# Designing a minibinder around a tryptophan

A tryptophan juts from a helix of the bacterial protein ADP-ribosylation/crystallin J1, offering a broad ring for a partner to lean on. This protein is our target, and the binder is a 71-residue miniprotein with three helices. All structures and effects on binding here are a prediction model's presumably reasonable guesses, not measurements.

Target sequence: MTKTTTLYRPVGPKELALIEASGFRSFPPRLPDQPIFYPVTNEDYAIQIARDWNVPASGSGFVTRFQVESDFLKQYPPRVVGSKVHEELWIPAEALDEFNRHIIGLIEVTHRFGK

Starting binder: DENYDPQDLFARLDYLEENVEKMSDKEFIKAFKRFLKVFEKQKEKVGSENDLVKELEPEIKELLEKFLKKR

Predicted structure:
Amino acid sequence: MTKTTTLYRPVGPKELALIEASGFRSFPPRLPDQPIFYPVTNEDYAIQIARDWNVPASGSGFVTRFQVESDFLKQYPPRVVGSKVHEELWIPAEALDEFNRHIIGLIEVTHRFGK
Amino acid sequence: DENYDPQDLFARLDYLEENVEKMSDKEFIKAFKRFLKVFEKQKEKVGSENDLVKELEPEIKELLEKFLKKR
Repeated sequence: MTKTTTLYRPVGPKELALIEASGFRSFPPRLPDQPIFYPVTNEDYAIQIARDWNVPASGSGFVTRFQVESDFLKQYPPRVVGSKVHEELWIPAEALDEFNRHIIGLIEVTHRFGK
Repeated sequence: DENYDPQDLFARLDYLEENVEKMSDKEFIKAFKRFLKVFEKQKEKVGSENDLVKELEPEIKELLEKFLKKR
């Protein structure tokens, strides 16, 4: 019951502020037009998005790292998207509250980009 | 101001590619135009030299070619 899987999520400054407000324990609810929450399985992919997408789009980008109970994640098989090994999970927005309850420990910020 | 997940662009494109043969011309053109609006808006924000933009553009072209060949 203690086996965990490490996941990452690139976030912008507004999402990070909400994560911080939760005490670094949870990701905020999705907006109405955002049906999927996209954690990624490798840090380089999160870095790519945070540095190359979040910074130009939102001014700054951050890589978060966290642990989730591995048994819970069995229902969300990893998906490879695009032309490379961009591996991510697709968590339905309505499942995000439950997903947050299976995060073990705190969400960590491992990289910060932007001004 | 919102953090838009670029992964959503790949997911939308994959859906269109999987369904291009099953969609009517009208349905596809509507969905493809909507996708392009979102894509071009994000491209303006992040720049045309962004690596994820460069990954998406050939996929978009291949999808359009697939649509045209099946019609």

At the start, the binder surrounds that tryptophan, Trp53, with Pro6, Leu9, Gln42, Val46, Asn50, Leu52 and Val53. Its first helix also reaches the target's Tyr38 and Trp90. Each candidate adds script-chosen mutations to the parent sequence, meaning the best design so far. Mutated residues always belong to the binder.

## Candidate 1

Asn3, hydrogen-bonded to target Asn54, goes to Tyr; Ala11, against target Trp90, to Met; and Lys45, grazing target Pro56 and Ala57, to Phe. Predicted affinity decreases sharply.

Tyr3 lies against target Glu15, Pro28 and Leu31, Met11 meets target Tyr38 and Trp90, and Phe45 hardly engages. Position 11 may be too cramped for methionine, though no mutation is isolated.

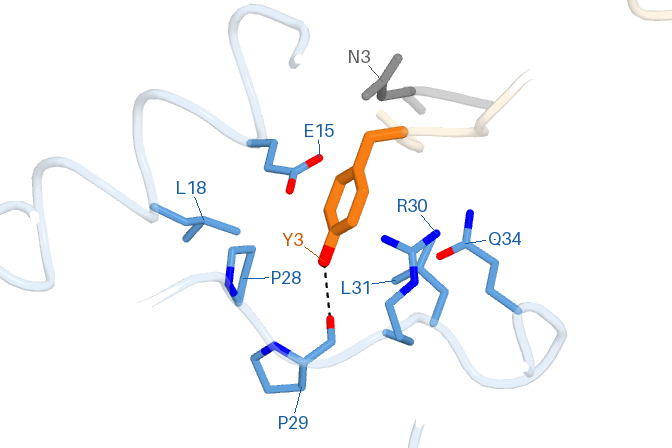
Asn3 to Tyr near target Glu15, Pro28 and Leu31, with the old side chain gray, the new one orange and target residues blue. Throughout, dashed lines are the polar contacts of just the one model drawn; a bond that most other predictions lack is treated as absent in the text.

## Candidate 2

The mutations are Asp1 to Trp, Asp8 to Trp, Gln42 to Val and Glu55 to Thr. On the target, the originals respectively graze Lys14, hydrogen-bond to Tyr38, touch Trp53 and hydrogen-bond to His86. The combination is computed to be unfavorable.

Trp1 and Val42 both touch target Trp53, but the two hydrogen bonds disappear. Binder Leu9 and Asn50 also leave that ring, which may offset the added packing.

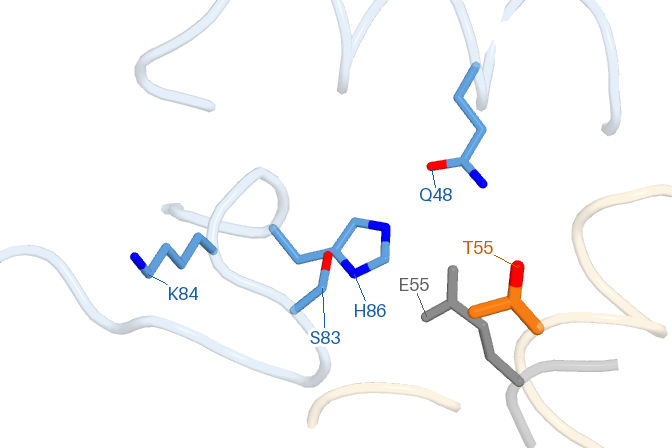
Glu55 to Thr beside target Gln48 and His86.

## Candidate 3

Asp5, salt-bridged to target Arg9 and Arg30, becomes Tyr, and Asp8, hydrogen-bonded to target Tyr38, becomes Phe. Ala11, against target Trp90, goes to Ser, and Asn50, bonded to target Asp52's backbone, to Leu. Computed binding goes down steeply.

Ser11 hydrogen-bonds to target Tyr38, but both new rings merely skim the surface, and Leu50 loses the backbone bond. Trading polar contacts for poorly seated hydrophobic groups is a plausible cost.

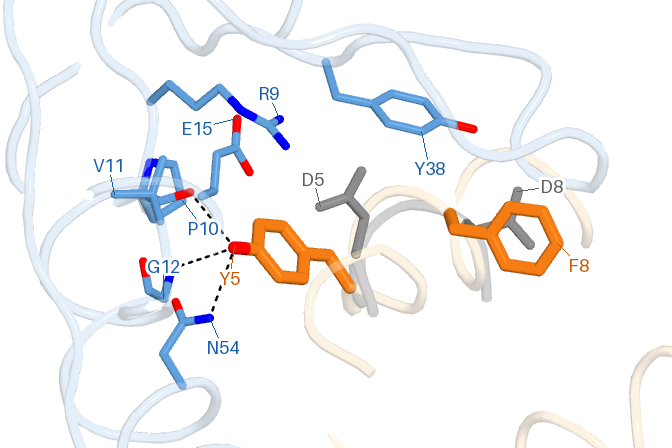
Asp5 to Tyr and Asp8 to Phe near target Arg9, Tyr38 and Asn54.

## Candidate 4

Here Glu2 goes to Ile, Ala11 to Lys, Val46 to Ile and Glu59 to Phe. Glu2 touches target Leu31, Ala11 target Trp90, and Val46 target Trp53 and Pro56; Glu59 has no lasting partner. This is expected to be a weaker binder.

Lys11 adds target Tyr38 and Ile46 adds target Ala57, while Ile2 sits loosely and Phe59 stays unengaged. A long, charged side chain may fit poorly against the rings beside position 11.

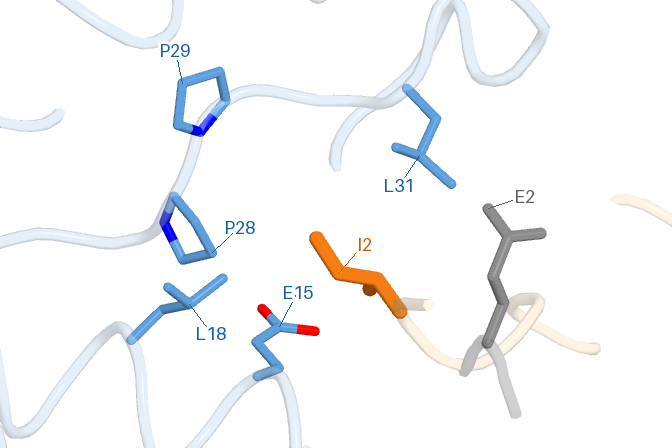
Glu2 to Ile near target Glu15, Pro28 and Leu31.

## Candidate 5

Asn3 becomes His, while Gln7, Asp8 and Lys45 all become Arg. Asn3 hydrogen-bonds to target Asn54, Gln7 and Asp8 to target Tyr38, and Lys45 brushes target Pro56 and Ala57. The set is computed to be highly unfavorable.

The binder cannot be placed reliably, so its contacts are unknown. Added positive charge near target Arg9 and Arg30 could be responsible, as could losing Gln7's hold on the target backbone.

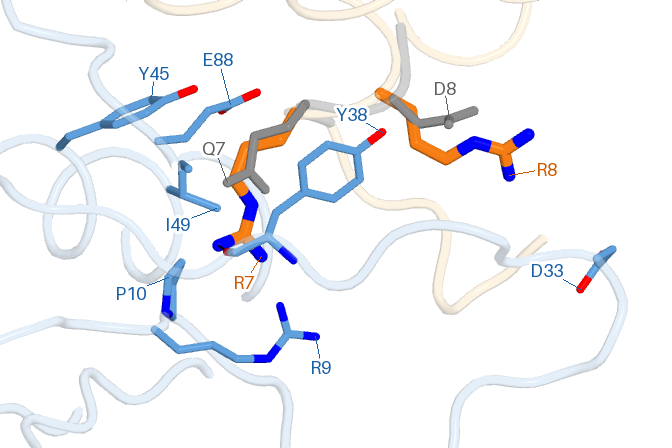
Gln7 to Arg and Asp8 to Arg, with target Arg9, Tyr38 and Glu88.

## Candidate 6

Histidine replaces both Asp1, which grazes target Lys14, and Asn50, which bonds to target Asp52's backbone and touches target Trp53. Predicted affinity decreases greatly.

Again, no dependable arrangement emerges. Asn50 is the likelier loss, since its small amide may fasten the loop between the binder's second and third helices to the target.

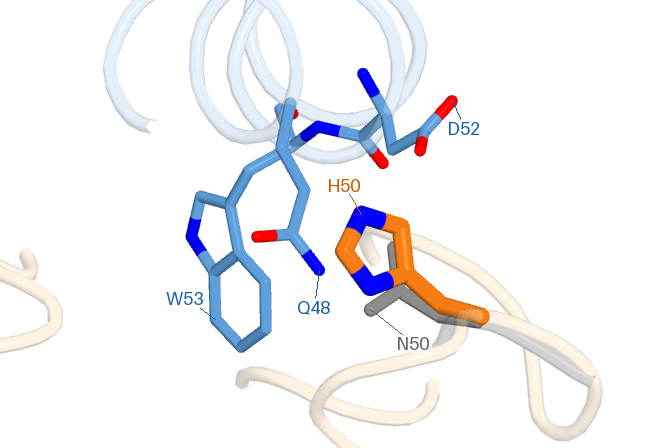
Asn50 to His, overlaid on the parent's pose, near target Gln48, Asp52 and Trp53.

## Candidate 7

Asp5, the partner of target Arg9 and Arg30, goes to Ser. Leu52, resting on target Gln48 and Trp53 from the third helix, goes to Phe. Computed binding goes up, and this becomes the parent sequence.

Phe52 keeps both contacts and adds target Ile49, probably filling this hydrophobic patch better. Ser5 gives up the salt bridges, but binder Asp8 turns from target Tyr38 to Arg30, and binder Tyr4 engages target Asp33 and Gln34. Either mutation could drive the gain.

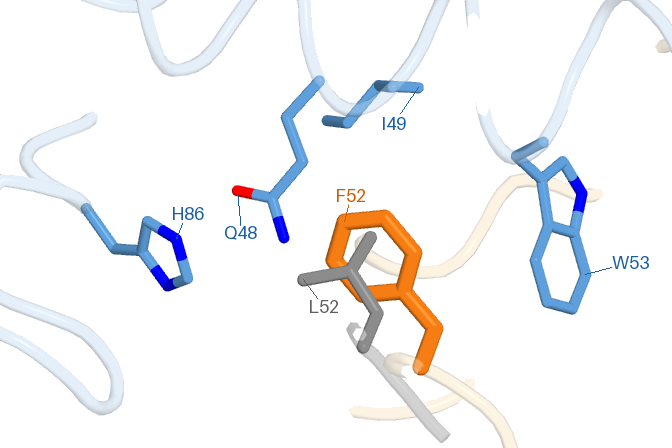
Leu52 to Phe beside target Gln48, Ile49 and Trp53.

## Candidate 8

Near the binder's N-terminus, Glu2 goes to Lys, Asn3 and Tyr4 to Ser, and Pro6 to Ala. Glu2 now touches target Pro13 and Lys14, Asn3 and Tyr4 the target loop around Leu31, and Pro6 target Ile49 and Trp53. A much weaker binder is expected.

Lys2 pairs with target Asp33 and Ser4 bonds to target Arg30, but Ala6 misses target Ile49 and binder Asp8 loses its salt bridge. The new polar links apparently cannot replace the packing of tyrosine and proline.

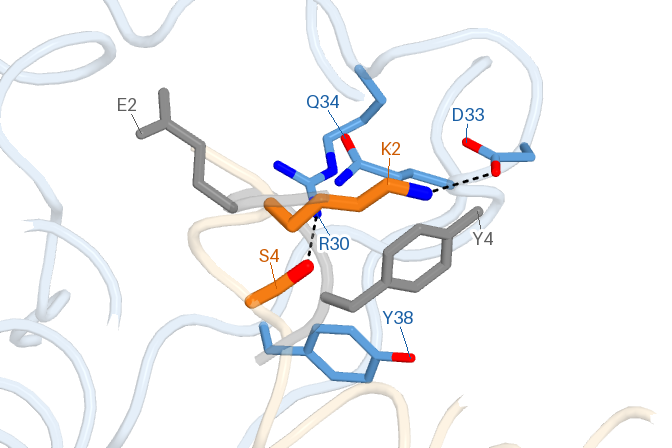
Tyr4 to Ser and Glu2 to Lys near target Arg30 and Asp33, with the parent overlaid on the new pose.

## Candidate 9

Glu2, on target Pro13 and Lys14, becomes Asp, and Asn3, on target Leu31 and Gln34, becomes Thr. Ser5 and Glu55, which only brush the target, go to Tyr and Ser respectively. Predicted affinity decreases.

Thr3 hydrogen-bonds to target Ser58, and Tyr5 to target Pro10 and Asn54, while binder Gln7 slips off target Ile49. These mixed changes do not clearly explain the decline.

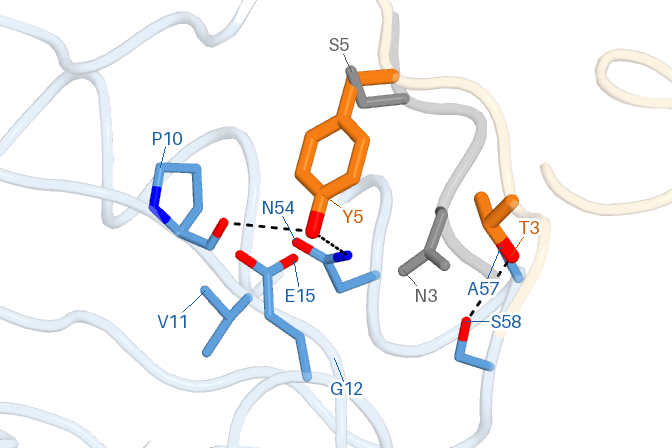
Ser5 to Tyr and Asn3 to Thr near target Pro10, Asn54 and Ser58.

## Candidate 10

Pro6 to Ile and Phe52 to Tyr alter residues that both lie against target Ile49 and Trp53. Computed binding goes down by a wide margin.

Ile6 keeps proline's partners. Tyr52 hydrogen-bonds to target Gln48 and touches target Asp52, but leaves Ile49. The hydroxyl may draw the ring off its hydrophobic seat, or the first helix may miss proline's rigidity.

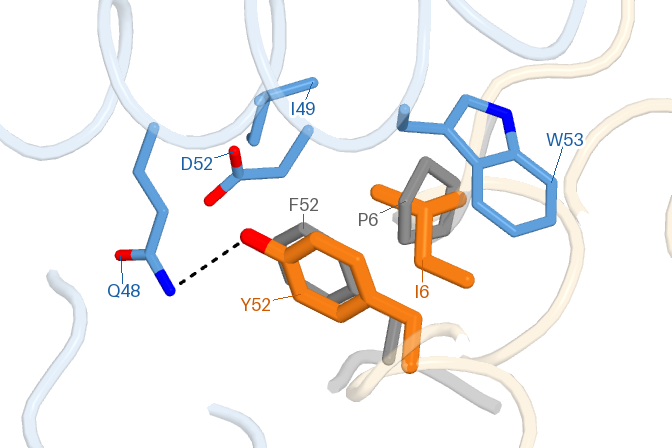
Phe52 to Tyr and Pro6 to Ile beside target Gln48, Ile49 and Trp53.

## Candidate 11

Tyr4, on the target's Asp33 loop, goes to Thr; Pro6, on target Ile49 and Trp53, to Glu; Gln7, bonded to target Tyr38 and Glu88, to Met; and Lys45, on target Ala57, to Val. Together they are computed to be strongly unfavorable.

The binder's position is too uncertain to read contacts. Methionine cannot reproduce glutamine's hydrogen bonds, and glutamate brings charge to a hydrophobic spot, so both are suspects.

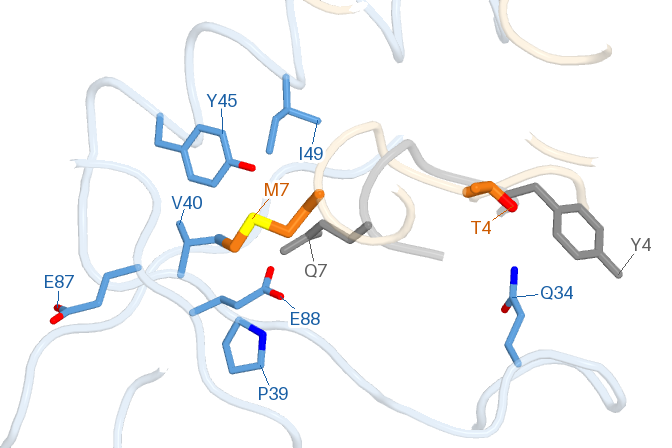
Gln7 to Met and Tyr4 to Thr, with target Gln34, Ile49 and Glu88.

## Candidate 12

Glu2 to Asp, Asn3 to Asp and Lys45 to Glu make the binder more acidic. The originals touch the target at Pro13 and Lys14, at Leu31 and Gln34, and at Ala57, respectively. The result is expected to be a weaker binder.

Asp2 shifts to target Ser58, Asp3 keeps asparagine's contacts, and Glu45 only skims target Ala57. Lost packing at positions 2 and 45 may account for it.

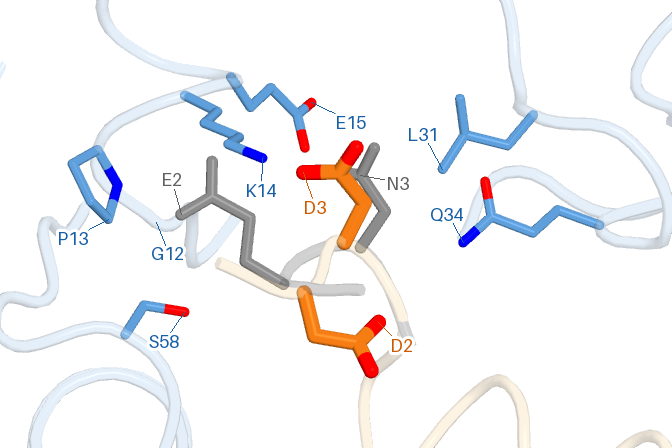
Glu2 to Asp and Asn3 to Asp near target Lys14, Leu31 and Ser58.

## Candidate 13

Ala11, against target Tyr38 and Trp90, becomes Leu; Asp14, grazing target Trp90, becomes Glu; and Phe52, on target Gln48, Ile49 and Trp53, becomes Asp. There is a large decrease in predicted affinity.

Leu11 adds target Ile36, and Glu14 remains peripheral. The binder's new Asp52 bonds to target Gln48 but loses target Ile49. As with tyrosine, a hydrogen bond here seems a poor exchange for hydrophobic packing, though leucine's bulk may also matter.

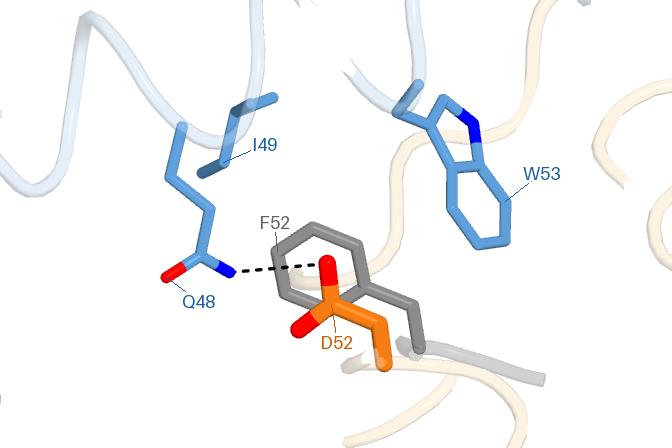
Phe52 to Asp beside target Gln48, Ile49 and Trp53.

## Candidate 14

Glu2, on target Pro13 and Lys14, goes to Pro; Ala11, on target Tyr38 and Trp90, to Ser; and the unengaged Arg71 to Gln. The set is computed to be favorable and is carried forward.

Ser11 keeps alanine's packing and adds a hydrogen bond to target Tyr38. Pro2 only grazes target Leu31 and Gln71 has no stable partner, so serine is the most visible explanation. It also appears in candidate 3, where its companions may outweigh it.

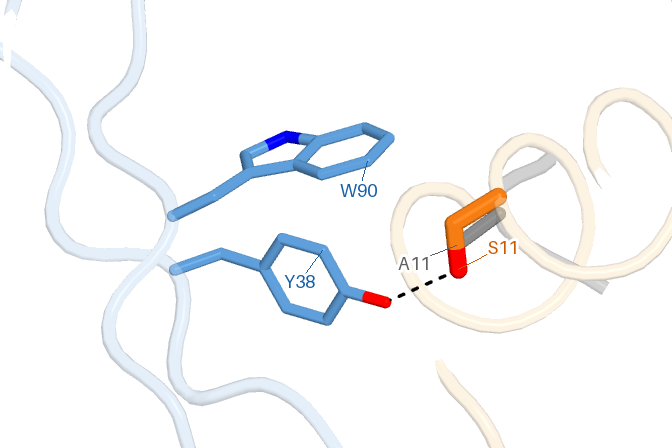
Ala11 to Ser beside target Tyr38 and Trp90.

## Candidate 15

Tyr4, hydrogen-bonded to target Asp33, becomes Phe, and Gln42, on target Trp53, becomes Met. Val38 to Met and Pro58 to Lys change residues without regular target contact. Predicted affinity increases, giving a new parent sequence.

Phe4 still rests on target Asp33 and Gln34 and keeps a backbone bond to target Trp53, so the hydroxyl looks dispensable. Met42 offers that tryptophan a more hydrophobic neighbor. Met38 and Lys58 stay off the target, though removing a proline might steady the third helix.

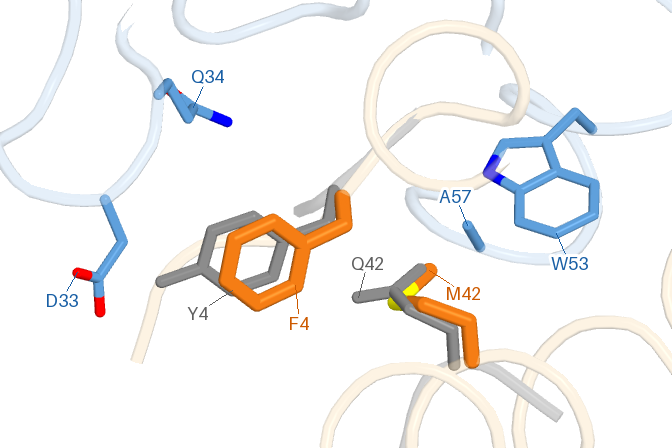
Tyr4 to Phe and Gln42 to Met near target Asp33, Gln34 and Trp53.

## Candidate 16

Asp14, at the edge of target Trp90, goes to Tyr, and Val46, against target Trp53, Pro56 and Ala57, goes to Ala. Computed binding goes down sharply.

Tyr14 finds no lasting partner, Ala46 retains only target Trp53, and binder Phe4 leaves target Asp33. Alanine is probably too small to span valine's patch.

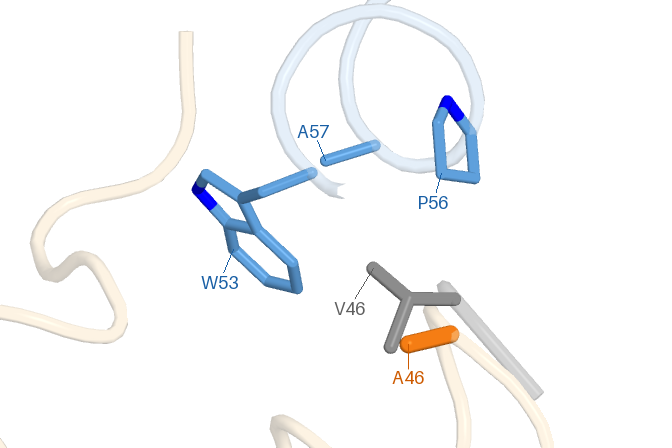
Val46 to Ala beside target Trp53, Pro56 and Ala57.

## What this target wants

The best design is candidate 15, which also inherits the mutations of candidates 7 and 14. It is expected to be a much stronger binder than the start, and its interface is predicted with confidence.

Final binder: DPNFSPQDLFSRLDYLEENVEKMSDKEFIKAFKRFLKMFEKMKEKVGSENDFVKELEKEIKELLEKFLKKQ

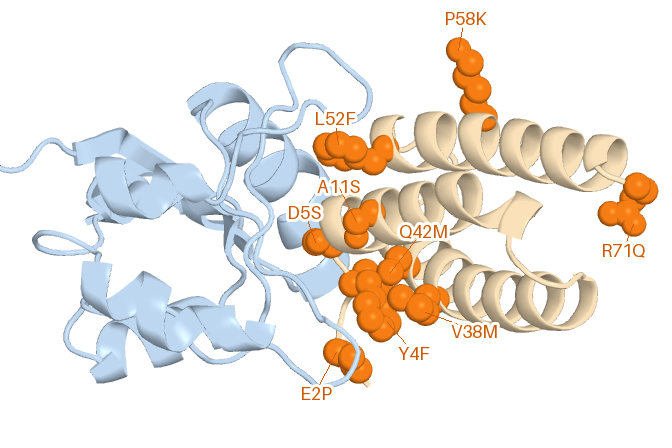
The final complex, with the target pale blue, the binder pale orange and side chains that differ from the start as orange spheres.

The predictions favor a hydrophobic collar around target Trp53, built from binder Pro6, Leu9, Met42, Val46, Phe52 and Val53. Position 52 suits a nonpolar ring that reaches target Ile49, position 46 a valine-sized side chain, and position 6 a rigid proline.

Around the collar, they favor well-placed polar groups: Gln7 bonding to target Tyr38 and Glu88, Asp8 pairing with target Arg30, a small Ser11 beside target Tyr38 and Trp90, and Asn50 holding target Asp52's backbone. Binder Phe4, Arg12 and Arg34 engage the target's Asp33 loop.

The predictions argue against bulk at binder positions 5, 8 and 11, polar groups at 52, shrinking 4 or 46, and replacing Pro6, Gln7 or Asn50. Because every candidate combines mutations, each of these preferences remains an inference.